# Shaping a nanobody against a WYL domain-containing protein

The target is a WYL domain-containing protein from Bacillota, possibly one domain of a longer chain. The site lies mostly on beta strands, where hydrophobic side chains sit among lysines and arginines, and extends into nearby loops.

Target sequence: MKILNEPVDMIAIFYKESGKIKPFKFRYKDTSVRVEKISKIYEEKLAGNKRIVFVCIHNGKDIYELKYEVDTCRWFLFKK

Starting nanobody: EVQLVESGGGLVQPGGSLRLSCAASGGISKFNFMGWFRQAPGKEREFVAAIDLNDGDTAYADSVKGRFTISADNSKNTAYLQMNSLKPEDTAVYYCAKLYFTGRKDWGQGTLVTVSS

Co-folded model of the target and the binder:
Amino acid sequence: MKILNEPVDMIAIFYKESGKIKPFKFRYKDTSVRVEKISKIYEEKLAGNKRIVFVCIHNGKDIYELKYEVDTCRWFLFKK
Amino acid sequence: EVQLVESGGGLVQPGGSLRLSCAASGGISKFNFMGWFRQAPGKEREFVAAIDLNDGDTAYADSVKGRFTISADNSKNTAYLQMNSLKPEDTAVYYCAKLYFTGRKDWGQGTLVTVSS
Repeated sequence: MKILNEPVDMIAIFYKESGKIKPFKFRYKDTSVRVEKISKIYEEKLAGNKRIVFVCIHNGKDIYELKYEVDTCRWFLFKK
Repeated sequence: EVQLVESGGGLVQPGGSLRLSCAASGGISKFNFMGWFRQAPGKEREFVAAIDLNDGDTAYADSVKGRFTISADNSKNTAYLQMNSLKPEDTAVYYCAKLYFTGRKDWGQGTLVTVSS
């Protein structure tokens, strides 16, 4: 199933000293999904808004992206 | 309404151990996340550890990994923080919190932990 820019709720840890962000769990279809493995982190812009992209692997094979929009403090899910 | 009651704080020597407890009361919740934060004098409140009471998944601040263990008893709606190998820099008021997907936190009153000779 393809998922494009779906807003999700997130429990994440923001480390003040390093600026590191660690997503912990997000809500998808009223279930709690653990962020198991992050393979890549990069930045992009969408309509002038900075997003931090977390490329995630679920169960060792399923790839999805979580995008944190810095200006709005909102999270979005992408899955091909 | 959710209420959080912390216990287990006290005075301990460096290298010692303490176990904190936080019992939550209130309505039934489908998602149940709890955490511990701490605040030393003159510093901002900082994250220590979090747990999902439903499945036992945990997260830790780097400064406490290997020394602190968060656990839970879901039947008692209670989280625990086992603190081992305590150092003077661990001295703080420790706050239990219930964490929500909205970013909201409900806080306990805090329990003082003092680590000194």

None of these binders has been made or tested; all structures and outcomes are computed. Numbering is sequential along each chain and follows no antibody scheme. Each variant makes substitutions in the running best, initially the starting nanobody, within its binding loops CDR1, CDR2 and CDR3.

## The strand face and the target's Asp30 loop

Can I order A59P without worrying about losing binding?

Result: No, predicted binding drops sharply. Binder Ala59 in CDR2 rests against target Phe24, and with proline the nanobody has no reliable placement. Proline may distort the backbone there.

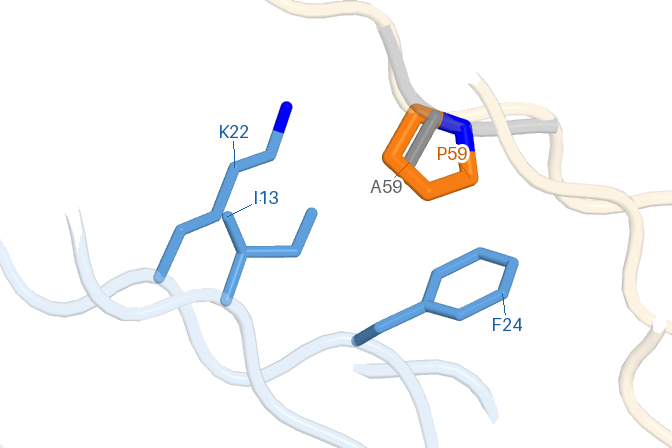
A59P overlaid on the earlier pose near target Lys22 and Phe24, with the old side chain gray, the new orange and target residues blue. These views use one predicted model apiece and draw its polar contacts as dashes; the discussion ignores those that don't recur across predictions.

Does combining F33D, D57E, A59W and F101I reduce affinity?

Result: Yes, predicted affinity decreases greatly. Binder Phe33, Asp57 and Phe101 all touch target Lys25, while binder Ala59 meets target Phe24. The variant finds no convincing fit. Losing aromatic packing could matter, but no substitution can be blamed individually.

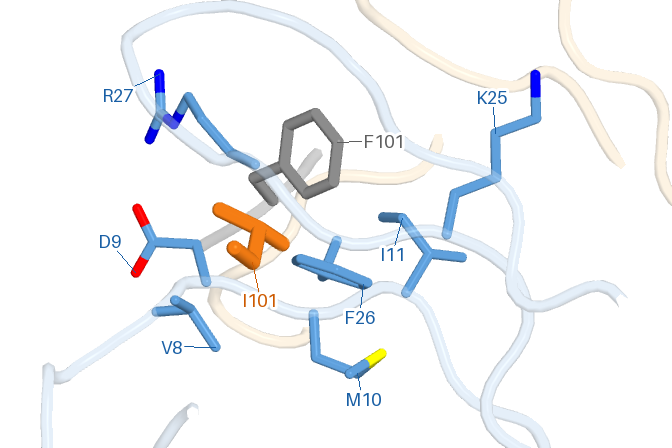
F101I overlaid on the earlier pose near target Ile11, Lys25 and Arg27.

Does K30H confer improved recognition of the target?

Result: No, modelled recognition is far worse. Binder Lys30 in CDR1 forms a salt bridge with target Asp30 and hydrogen-bonds to its backbone. Histidine, shorter and mostly neutral, probably cannot do the same, and the complex becomes uncertain.

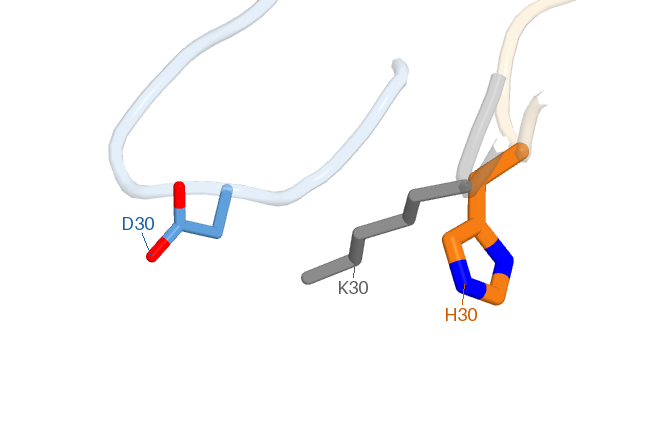
K30H beside target Asp30.

How would binding shift with K30R, L53M, T102S and K105R?

Result: It is predicted to stay about level, so the starting design remains the running best. Binder Arg30, long and positive like lysine, preserves the contacts with target Asp30. Binder Arg105 gains a hydrogen bond to the backbone of target Ala12 without evident benefit, while binder positions 53 and 102 still make no lasting contact.

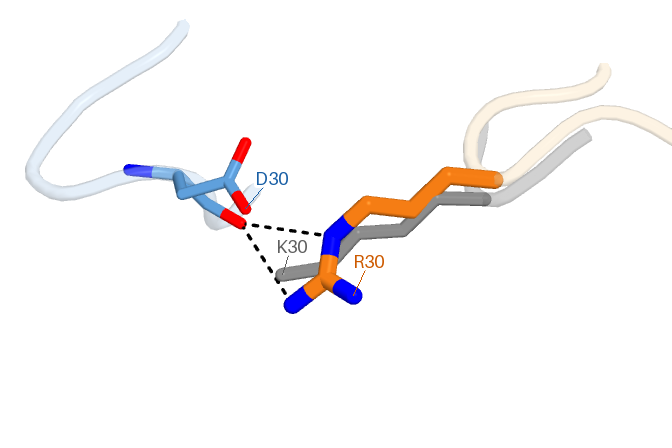
K30R beside target Asp30.

## Around the target's Phe24, Lys25 and Arg34

Does D57Y help or hurt?

Result: It helps predicted binding, and this variant becomes the running best. Binder position 57 gives up salt bridges to target Lys25 and Arg34, but tyrosine still lies against both and against Phe24, and adds a hydrogen bond to the backbone of target Val35. Binder Asp55 picks up a salt bridge to Arg34, which may offset the lost charge.

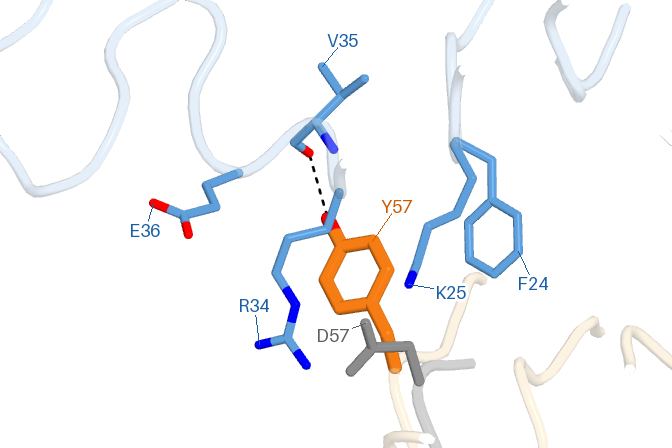
D57Y among target Phe24, Lys25, Arg34 and Val35.

What happens to affinity when D55N, Y57L, T58N and A59N are introduced?

Result: Computed affinity falls steeply, and no dependable complex emerges. Binder Asn55 lacks the charge that pairs with target Lys25 and Arg34, and leucine cannot supply tyrosine's hydrogen bond. Either loss could contribute, as could the other two changes beside target Phe24.

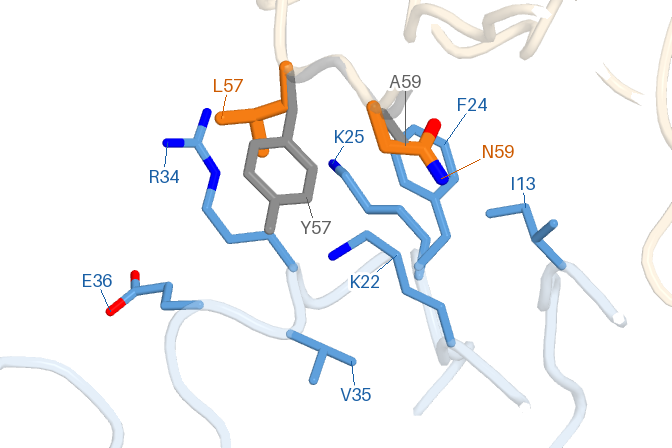
Y57L and A59N overlaid on the earlier pose near target Phe24, Lys25 and Arg34.

Can I order K30R, F31Y, Y57D and T102G together without risking binding?

Result: No, a large drop is predicted. Binder Arg30 only grazes target Asp30, losing the salt bridge, although binder Tyr31 hydrogen-bonds to that residue's backbone. Binder Asp57 trades the bond to target Val35 for its former salt bridges, and binder Gly102 gains a backbone hydrogen bond with target Met10. These mixed changes do not clearly explain so large a drop.

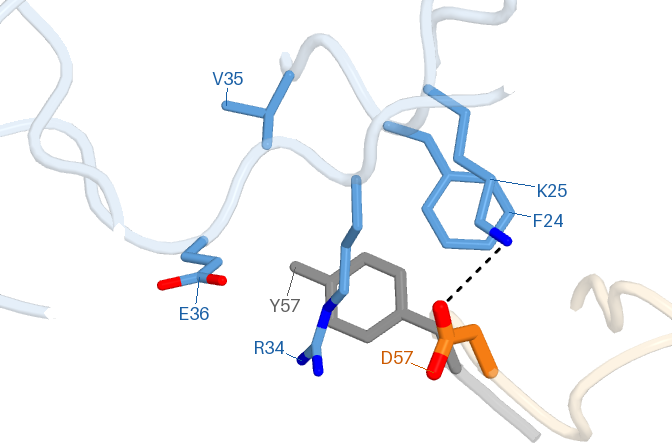
Y57D among target Phe24, Lys25, Arg34 and Val35.

Do F31W, D52E, Y57F and F101W reduce affinity?

Result: Yes, modelled affinity decreases markedly, with no settled binding arrangement. Three contacting side chains grow near target Lys25 and Ser32, and binder position 57 loses its hydroxyl. Crowding or a lost hydrogen bond is plausible, but the effects cannot be separated.

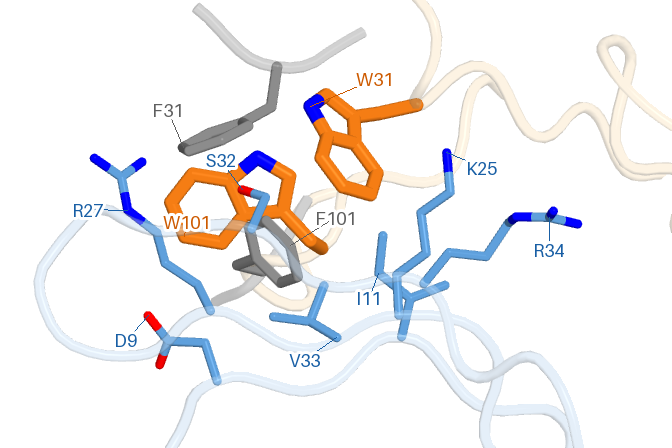
F101W and F31W near target Ile11, Lys25, Arg27 and Ser32.

Do K30R, A50E and I51V improve recognition?

Result: No, predicted recognition worsens greatly, and the nanobody cannot be placed with confidence. In the running best, binder Ala50 sits against target Phe24 and binder Ile51 brushes it. A charged glutamate may suit that aromatic surface poorly, though it is not tried alone.

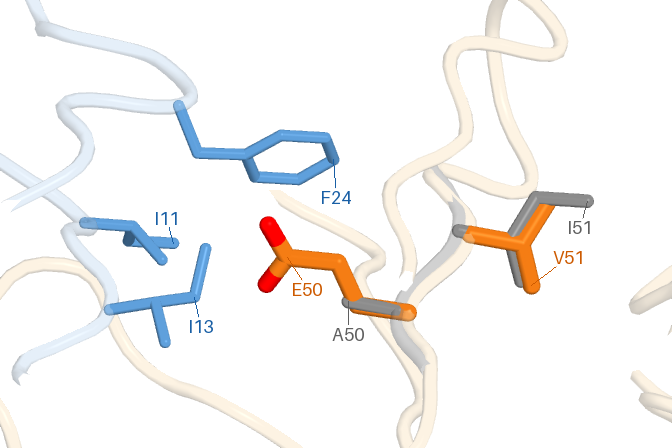
A50E and I51V overlaid on the earlier pose near target Ile11, Ile13 and Phe24.

## The target's hydrophobic surface from Ile11 to Phe24

How would binding shift if the binder took on T58N, A59I and F101W?

Result: It is expected to strengthen, and all three substitutions join the running best. Binder Ile59 reaches target Lys22 as well as Phe24, and neighbouring binder Tyr60 gains a backbone hydrogen bond to Lys22. Binder Trp101 in CDR3 covers the same residues as phenylalanine, and binder Asn58 stays peripheral. Fuller hydrophobic packing may explain the gain, but the credit belongs to the set.

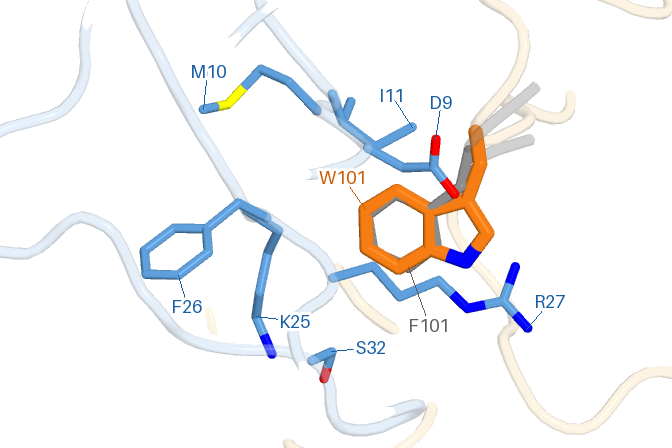
F101W among target Met10, Ile11, Lys25, Phe26 and Arg27.

Does I51L help or hurt?

Result: It hurts predicted binding badly. Either side chain only skims target Phe24, yet with leucine, binder Lys30 and Phe31 lose their contacts with target Asp30. Isoleucine's shape may support CDR1 from within the nanobody.

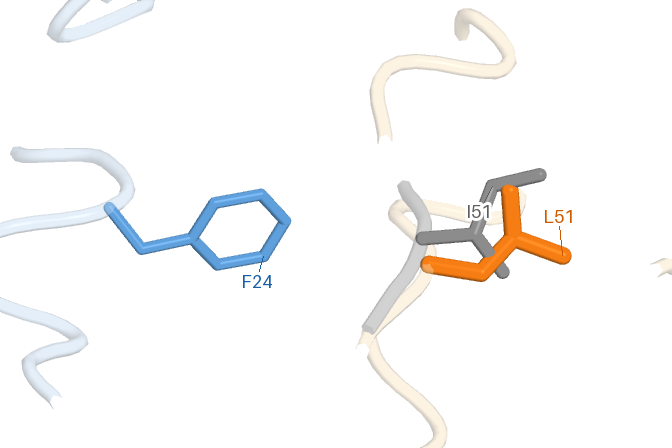
I51L near target Phe24.

What happens to affinity with D55V, N58D and L99F?

Result: Predicted affinity falls a long way, leaving no trustworthy model of the complex. Valine cannot keep binder Asp55's salt bridges to target Lys25 and Arg34. Phenylalanine may also be too bulky where binder Leu99 meets target Ile11.

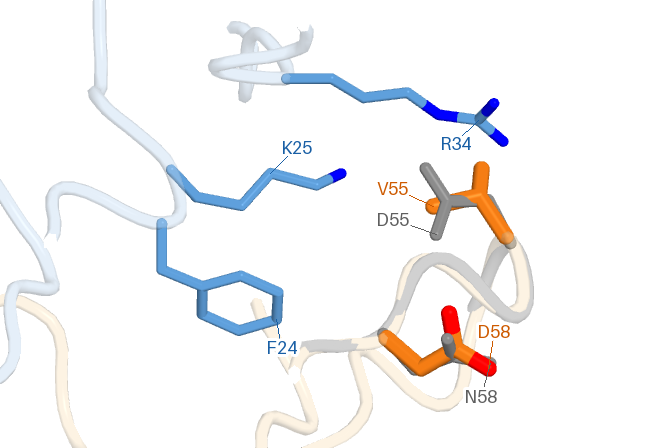
D55V and N58D overlaid on the earlier pose near target Phe24, Lys25 and Arg34.

Can I order F31Y, D55N and W101L and expect to keep binding?

Result: No, computed binding is much weaker and the fit is unresolved. Leucine shrinks the broad side chain spanning target Ile11 and Arg27, asparagine removes a charge, and tyrosine adds a hydroxyl near the target's Asp30 loop. Any of these could contribute.

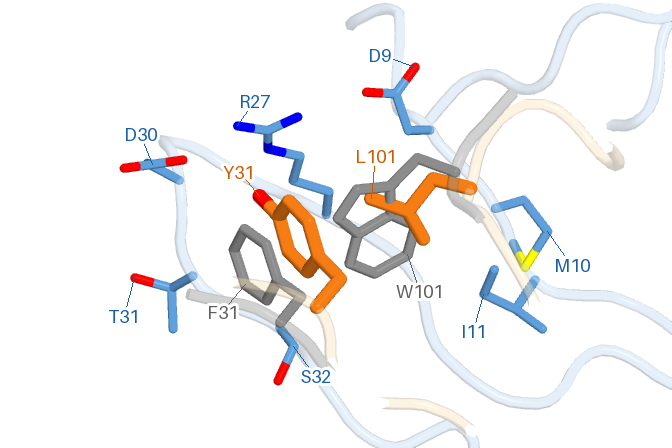
W101L and F31Y overlaid on the earlier pose near target Ile11, Arg27 and Asp30.

## The acidic side of CDR2 and the edge of CDR3

Does D52E reduce the binder's affinity?

Result: Yes, predicted affinity decreases sharply. Binder Asp52 presses against target Lys25 in a salt bridge, whereas glutamate yields no reliable complex. The charge is unchanged, so the extra length probably fits poorly among these particular neighbours.

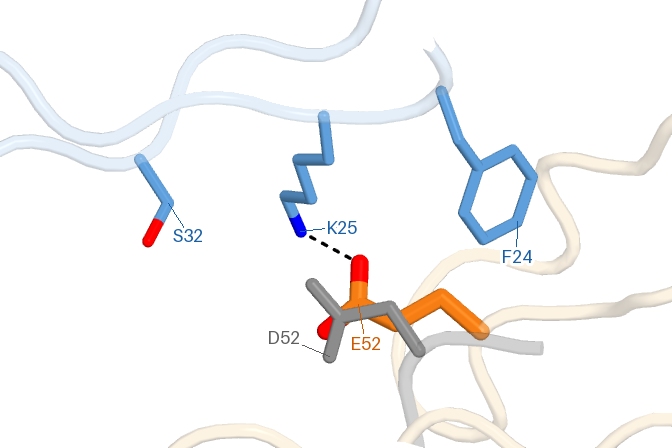
D52E near target Phe24, Lys25 and Ser32.

Do I51P, D55E and Y100D confer improved recognition?

Result: No, modelled recognition is far poorer, with no clear docking position. Binder Ile51 and Tyr100 have little target contact, so replacing them may instead disturb loop shape. Glutamate at binder position 55 could also misplace the charge facing target Lys25 and Arg34.

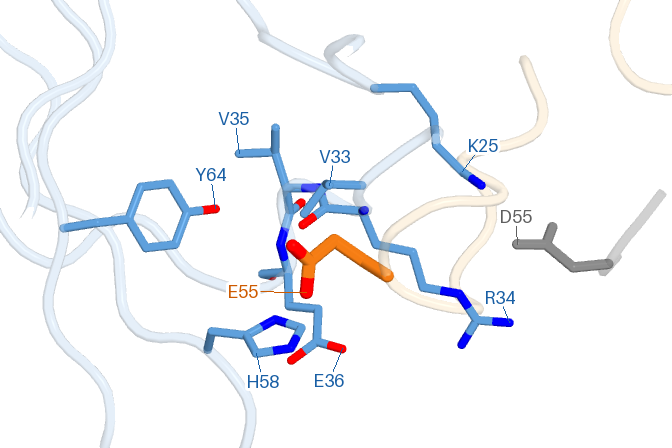
D55E overlaid on the earlier pose near target Lys25 and Arg34.

How would binding shift with D52E, Y57D, T102G and G103T?

Result: It is predicted to strengthen, making this variant the running best. Binder Glu52 keeps the salt bridge to target Lys25 and adds a hydrogen bond to target Ser32. Binder Asp57 also pairs with Lys25, giving up the bond to target Val35, and binder Asp55 loses its bridge to target Arg34. The backbones of binder Gly102 and Asn58 hydrogen-bond to target Met10 and Arg34 respectively, while binder Thr103 makes no lasting contact. D52E fares badly alone, and Y57D and T102G appear in an earlier losing variant, so their value seems to depend on the combination.

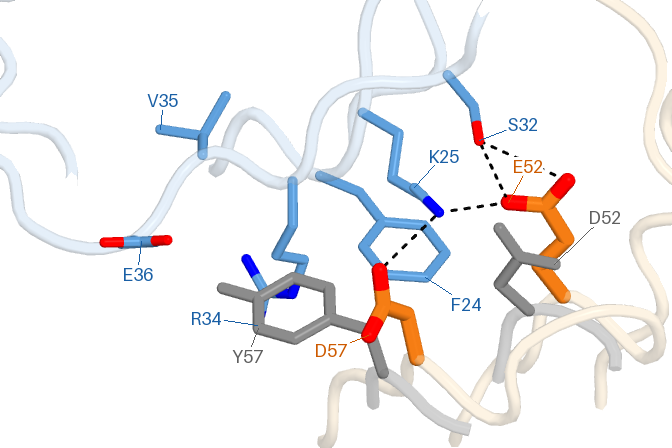
Y57D and D52E among target Phe24, Lys25, Ser32 and Arg34.

## The whole interface

The best design overall carries D52E, T58N, A59I, F101W, T102G and G103T, with position 57 back to aspartate. Its interface is confidently modelled, and its predicted binding is far better than the starting nanobody's.

Final sequence: EVQLVESGGGLVQPGGSLRLSCAASGGISKFNFMGWFRQAPGKEREFVAAIELNDGDNIYADSVKGRFTISADNSKNTAYLQMNSLKPEDTAVYYCAKLYWGTRKDWGQGTLVTVSS

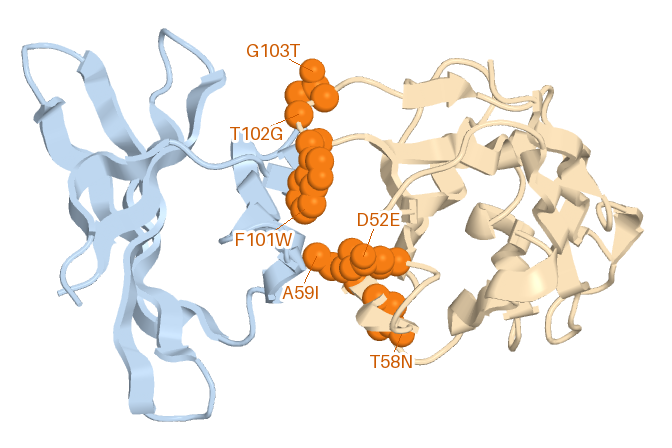
The final complex, with the target pale blue, the binder pale orange and side chains that differ from the start as orange spheres.

The predictions favor acidic side chains at binder positions 52, 55 and 57 around target Lys25, although tyrosine also serves at 57. They favor a large aromatic at 101, leucine at 99 against target Ile11, and isoleucine at 59 over target Lys22 and Phe24. In CDR1, a long positive side chain at 30 pairs with target Asp30, while phenylalanines at 31 and 33 supply packing.

They argue against proline at binder position 59, histidine at 30, leucine at 51, and glutamate at 52 introduced alone. Every variant that replaces binder Asp55 or removes the aromatic ring at 101 also fares poorly, though always alongside other substitutions.